# Nanobody substitutions at a helical surface of Csm2

The target was the CRISPR system Cms protein Csm2 from Alicyclobacillaceae, or possibly one domain of it. The site was a mostly helical surface that mixed hydrophobic side chains with polar and basic ones. All structures were computed, and each outcome reflects a prediction rather than a measurement of affinity.

Target sequence: MTQPPRQDKNGSSAGPNASRPQSRPAPTYNNGYSSAYLAKGYYTDDSKKQIRREIIVEDAERIAHALFSKKMTSTTLYRFFNILRVAYDQLQADKKRDFRAVVNKIDILEPEAKKAVQRDVAPHMFFNFIRDNVRLARQGEENLRAFLRHYQSVICYFPENKKN

Starting nanobody: QVQLVESGGGLVQPGGSLRLSCAASGSSFSFTNMGWYRQAPGEQRESVASMWLGRMIFYADSVKGRFTISRDNAKNTVALQMNSLKPEDTAVYYCHAEYLGVTEDLSYWGQGTQVTVSS

Modelled complex:
Amino acid sequence: MTQPPRQDKNGSSAGPNASRPQSRPAPTYNNGYSSAYLAKGYYTDDSKKQIRREIIVEDAERIAHALFSKKMTSTTLYRFFNILRVAYDQLQADKKRDFRAVVNKIDILEPEAKKAVQRDVAPHMFFNFIRDNVRLARQGEENLRAFLRHYQSVICYFPENKKN
Amino acid sequence: QVQLVESGGGLVQPGGSLRLSCAASGSSFSFTNMGWYRQAPGEQRESVASMWLGRMIFYADSVKGRFTISRDNAKNTVALQMNSLKPEDTAVYYCHAEYLGVTEDLSYWGQGTQVTVSS
Repeated sequence: MTQPPRQDKNGSSAGPNASRPQSRPAPTYNNGYSSAYLAKGYYTDDSKKQIRREIIVEDAERIAHALFSKKMTSTTLYRFFNILRVAYDQLQADKKRDFRAVVNKIDILEPEAKKAVQRDVAPHMFFNFIRDNVRLARQGEENLRAFLRHYQSVICYFPENKKN
Repeated sequence: QVQLVESGGGLVQPGGSLRLSCAASGSSFSFTNMGWYRQAPGEQRESVASMWLGRMIFYADSVKGRFTISRDNAKNTVALQMNSLKPEDTAVYYCHAEYLGVTEDLSYWGQGTQVTVSS
């Protein structure tokens, strides 16, 4: 499974040492959610053996805290983890490992997240987070696994709130 | 070498109860998730109950309200209390555990324990 090319509108030059062209003011990544962290995919290289540390640690922590500051609840966060987990578990239980059979279960995360935003139980940032990760996760089982692990880290960094 | 050992299966009448236990040995780490799958003859293996990150609990719809998963993280064990058993619950029950780390992904299955609910 080949990684998708970088989809940054600026024609991302996040590769070797080439500086990003300054065709507009430098955006501030930390004012909210940005898909820039997914530009290189989840893995350190094409062998897809090791998930990038940033995905598990720095990006997950930043996303968790941003979601919390925008009033995301652990209840909603866990509900979407459950939807993702069902797709993952179906693949693990299937001796044929038919990824096409679980793609629809991955894809439903996006409209479900949009509904959650419309109902004011999730911030718009959460919809963007789900949409961007689903675009990767639907590509194959390695990316589905990586999204699951990324989401677990987001949950681990999400501040606990006894009152929700 | 990690080994998962199930116990507590057996023959029980409809409406009865059984408690399955799964102990992990040979592991120096806590699992990310532990749980139970089951497979009846001629059917696909299906998830029954699981616990993720030591606190998130999930059940198949067919067992909600009748089965309860619990854990002892200090001993890397997980138990499944099965109440109000039905003939449809007859299956081999497998313990499953995963360690989902930053750089490694390890998945383990027990050999299974038979649960038979005879009418």

Residues were numbered sequentially along each chain, without an antibody numbering scheme. Initially, the binder's CDR2 covered target Y78, F81, R85, Q152 and I155, while CDR3 reached Y88, R145 and R149. Each set of binder substitutions was made on, and compared with, the best design so far, called the working design.

## 1. L53S+L100Y

L53S+L100Y was predicted to be harmless but no improvement, and was not kept. In CDR2, serine exchanged leucine's packing against target Q152, I155 and C156 for a hydrogen bond to Q152. In CDR3, tyrosine preserved contact with target R149 and also reached Q152. These new contacts may have offset the lost packing.

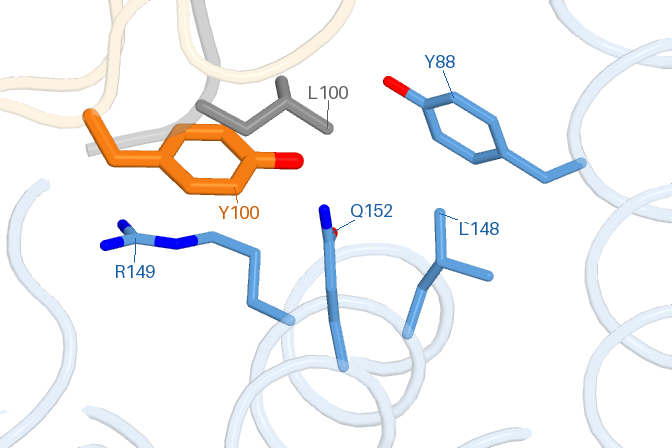
L100Y near target Y88, R149 and Q152, with the old side chain gray, the new one orange and target residues blue. These views use one predicted model apiece and draw its polar contacts as dashes; the text counts only contacts that most of the models share.

## 2. L53W+G101D

The L53W+G101D design ranked worse. Tryptophan covered the same target residues as leucine, but binder W52 lost contact with target L148. In CDR3, G101 had only grazed target R149, and aspartate found no stable partner. Either substitution could have been responsible.

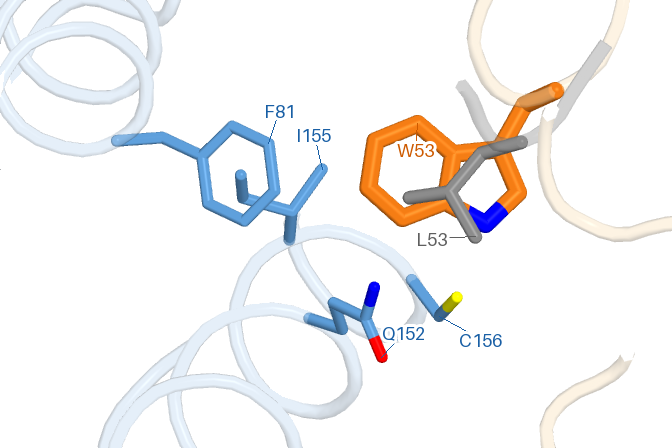
L53W beside target Q152, I155 and C156.

## 3. F58H

F58H gave a predicted gain and entered the working design. This CDR2 phenylalanine had rested on target F81, N82 and R85, whereas the more polar histidine hydrogen-bonded to N82 and touched V86. The pose shifted: binder N33 gained a hydrogen bond to target Q152, and binder E98 traded its bond to target Y88 for a salt bridge with R85. The benefit may have come from this wider rearrangement.

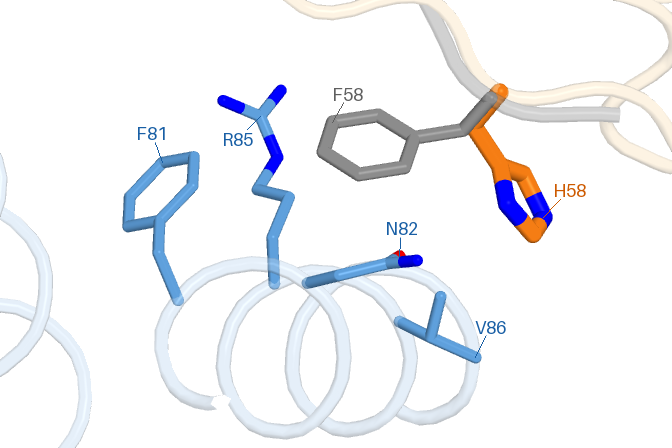
F58H among target F81, N82, R85 and V86.

## 4. T103I

T103I came out behind in the prediction. The CDR3 threonine had made marginal contact with target Q50, and isoleucine merely brushed K49 and Q50. These contacts did not explain the loss.

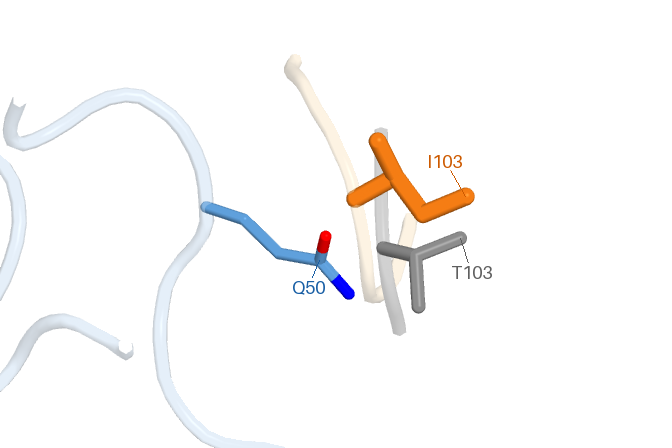
T103I near target Q50.

## 5. W52I

W52I was expected to hurt. The CDR2 tryptophan had spanned target F81, N82 and R85, but isoleucine reached only F81, and binder H58 lost contact with target V86. The smaller side chain probably could not replace the broad indole surface.

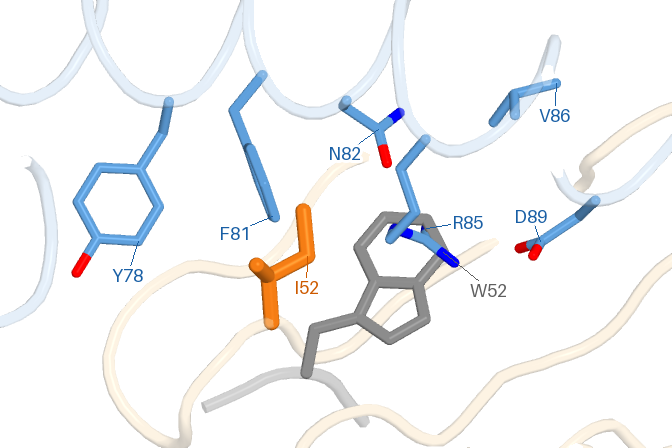
W52I with target F81, N82 and R85.

## 6. N33G+G101R

N33G+G101R ranked far worse, and the complex could not be modelled with confidence. Previously, N33 in CDR1 had hydrogen-bonded to target Q152, and the binder's G101 backbone to target R149. Removing the amide or bringing a positive charge near R149 could each have been costly, but their effects were not separated.

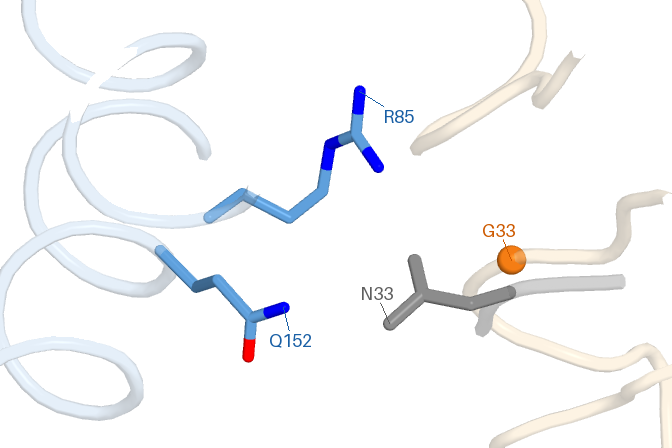
N33G near target R85 and Q152.

## 7. L53G

L53G produced a large predicted loss. Leucine had lain against target Q152 and I155, whereas glycine left the binder without a reliable placement. Deleting the side chain may have removed support while also loosening CDR2.

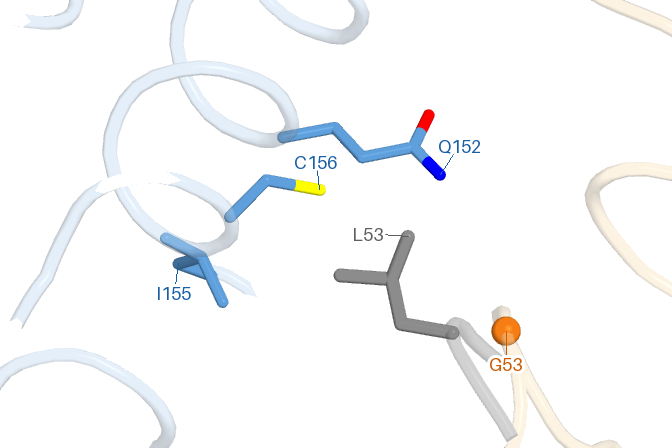
L53G beside target Q152, I155 and C156.

## 8. G101D

G101D alone was predicted to be harmful. Aspartate retained the backbone hydrogen bond to target R149 but formed no salt bridge with it, despite their opposite charges. The binder gained framework contacts with target A93 and K95, which apparently did not compensate for losing the bonds from binder N33 and E98 to target Q152 and R85, respectively.

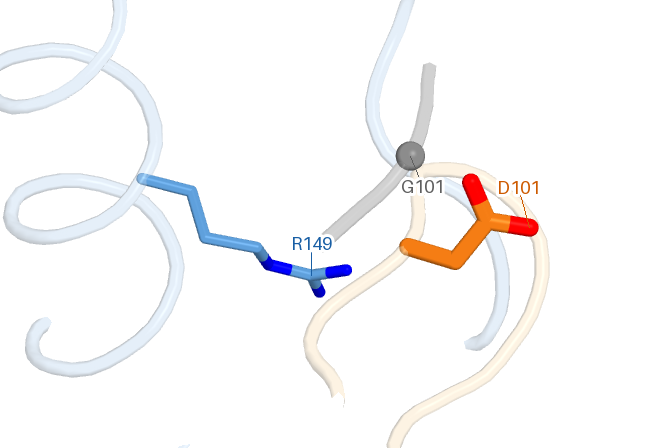
G101D next to target R149.

## 9. L100N+G101S

L100N+G101S came out ahead in the prediction, and both substitutions were carried forward. Asparagine maintained leucine's packing on target R149 and added a hydrogen bond to Q152, an amide pairing suited to this polar patch. Serine preserved the backbone bond to R149, and binder L53 regained contact with target C156. The added bond was a plausible contributor, although neither substitution was tested alone.

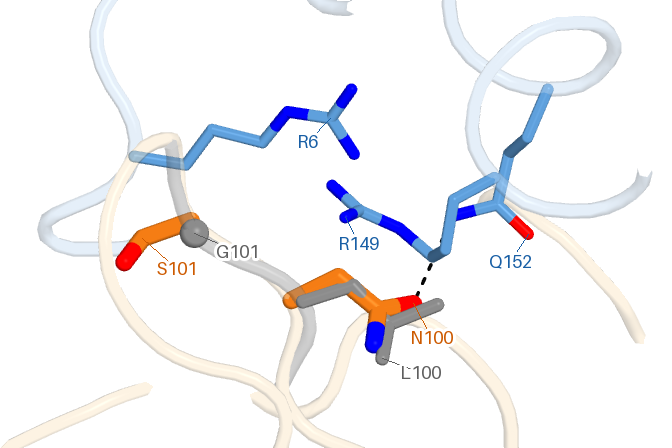
L100N+G101S with target R6, R149 and Q152.

## 10. N100F+V102R

A predicted loss followed N100F+V102R. Phenylalanine still lay against target R149 but could not hydrogen-bond to Q152, and binder N33 also lost its bond to that residue. At CDR3 position 102, valine's contact with target V57 gave way to arginine packing against target R53. Both the missing bonds and the neighboring positive charges may have mattered.

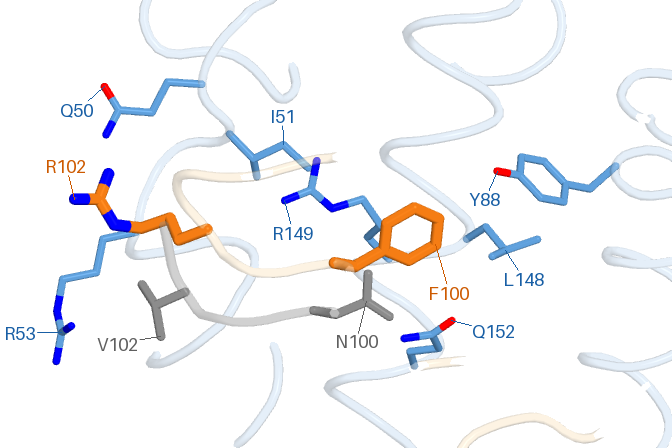
N100F+V102R near target R53, R149 and Q152.

## 11. S101F

S101F ranked worse. The backbone hydrogen bond to target R149 disappeared, leaving only a glancing contact, and binder V102 came away from target V57. The bulky ring may have disturbed the fit of CDR3.

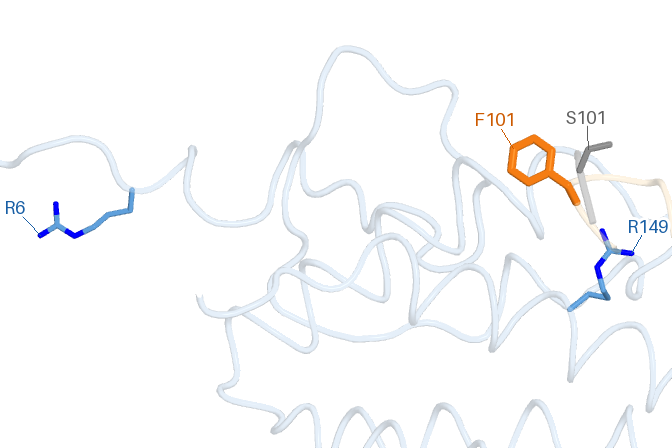
S101F near target R6 and R149.

## 12. S101W

S101W fell far behind in the prediction. Tryptophan likewise replaced the backbone bond with a faint contact to target R149. Binder E98 lost its salt bridge with target R85, although it regained a bond to Y88. Together with S101F, this suggested that large aromatic groups fitted poorly here.

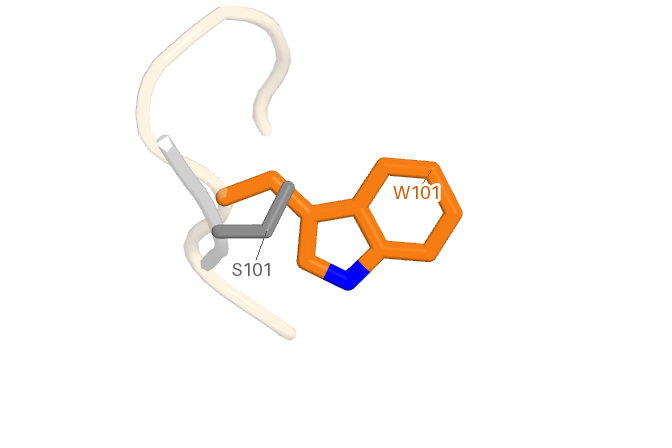
S101W, with the old binder laid onto the new pose and no target residue close enough to be drawn.

## 13. L53I

L53I was expected to hurt severely. Leucine had contacted target Q152, I155 and C156, yet its isomer yielded no trustworthy pose. Branching nearer the backbone may have strained CDR2, but the contacts could not establish a cause. Hydrophobicity alone evidently did not suffice.

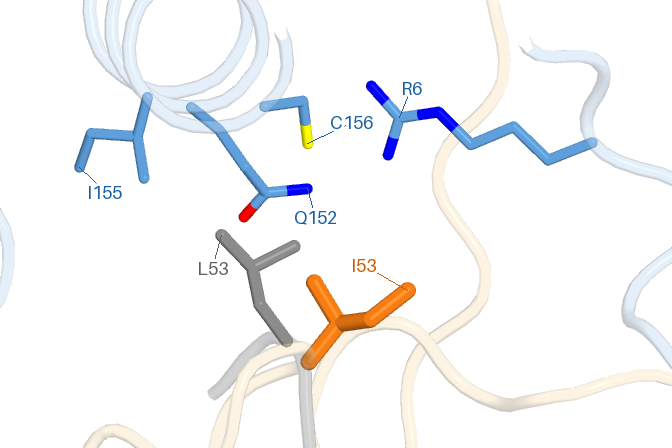
L53I laid onto the earlier design's pose, near target Q152, I155 and C156.

## 14. W52F

W52F ranked far worse. Phenylalanine kept target F81 but exchanged N82 and R85 for Q152 and I155 as the pose moved. Binder N33 and R55 lost their hydrogen bonds to target Q152 and Y78, respectively, and binder E98 approached the like-charged target D89. New framework bonds to target R85 did not rescue the design, suggesting that the larger indole helped to position the binder.

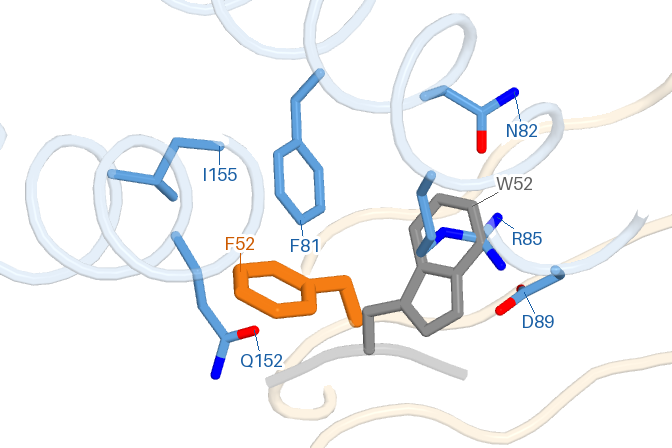
W52F among target F81, R85, Q152 and I155.

## 15. S30T

S30T left the prediction essentially unchanged and was not adopted. Neither serine nor threonine at this CDR1 position contacted the target persistently, so the added methyl group probably had little to act on.

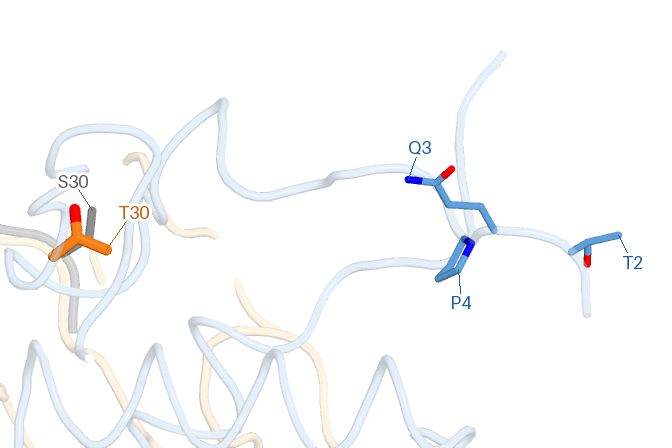
S30T with target T2, Q3 and P4.

## 16. H58F

H58F, a return to the original residue, was predicted to be helpful and was retained. Histidine's hydrogen bond to target N82 and contact with V86 gave way to packing across F81, N82 and R85. Binder E98 lost its salt bridge with R85, while framework R45 and S47 gained hydrogen bonds to the target's A93 backbone and D89, respectively. The reversal of design 3 suggested that the preference here depended on CDR3, which now carried N100 and S101.

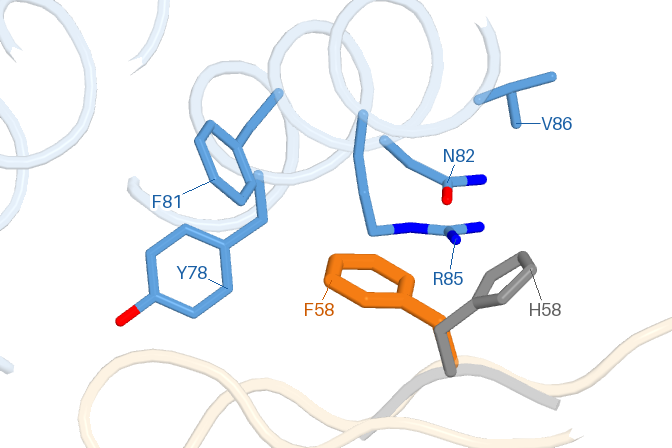
H58F beside target F81, N82 and R85.

## 17. N100F+V102T

N100F+V102T brought a large predicted loss and was discarded. Phenylalanine touched target R149 and Q152, but both it and binder N33 lacked the earlier hydrogen bonds to Q152. Valine had packed against target V57 and bonded through its backbone to Q50, whereas threonine only skimmed Q50, I51 and R149. Both halves of the change removed interactions, so neither could be singled out.

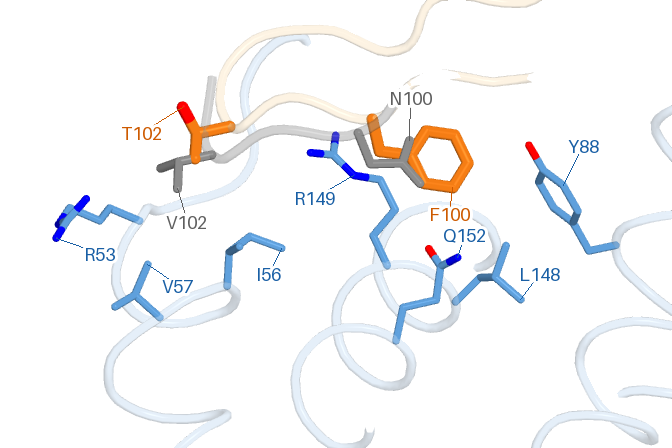
N100F+V102T near target V57, R149 and Q152.

## What the predictions favored

Design 16 was the best overall. It differed from the start only by L100N+G101S, ranked far better, and had a confidently predicted interface.

Final nanobody: QVQLVESGGGLVQPGGSLRLSCAASGSSFSFTNMGWYRQAPGEQRESVASMWLGRMIFYADSVKGRFTISRDNAKNTVALQMNSLKPEDTAVYYCHAEYNSVTEDLSYWGQGTQVTVSS

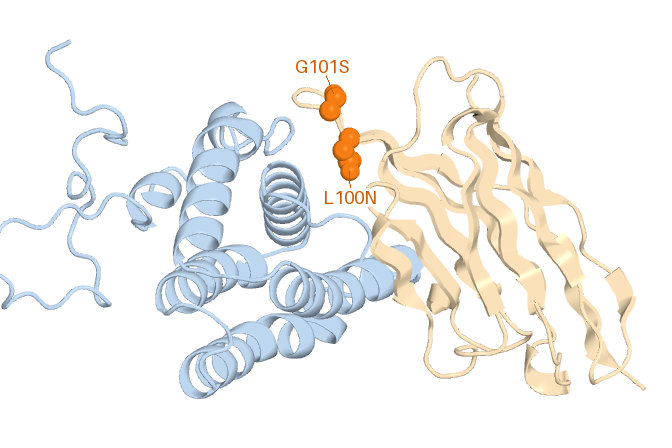
The final complex, with the target pale blue, the binder pale orange and side chains that differ from the start as orange spheres.

The predictions favored a hydrophobic CDR2 face. Binder W52 covered target F81, R85, Y88, L148 and Q152, and neither smaller replacement was tolerated. Binder L53 suited target Q152, I155 and C156, although serine was tolerated alongside L100Y. Phenylalanine was preferred over histidine at binder position 58 with the final CDR3. Binder M56 on target F81, R55 paired with target E160, D105 paired with target R149, and the framework contacts around target D89 and A93 also contributed to the modelled interface but were never varied.

Around target Q152 and R149, the predictions favored compact polar residues: amides at binder positions 33 and 100 bonded to Q152, and a small residue at 101 whose backbone could reach R149. Valine at 102 supplied a nonpolar contact with target V57. The substitutions to avoid were glycine or isoleucine at 53, aspartate or large aromatics at 101, and isoleucine at 103. N33G, L53W, G101R, N100F, V102R and V102T were also disfavored, but only on evidence from paired substitutions.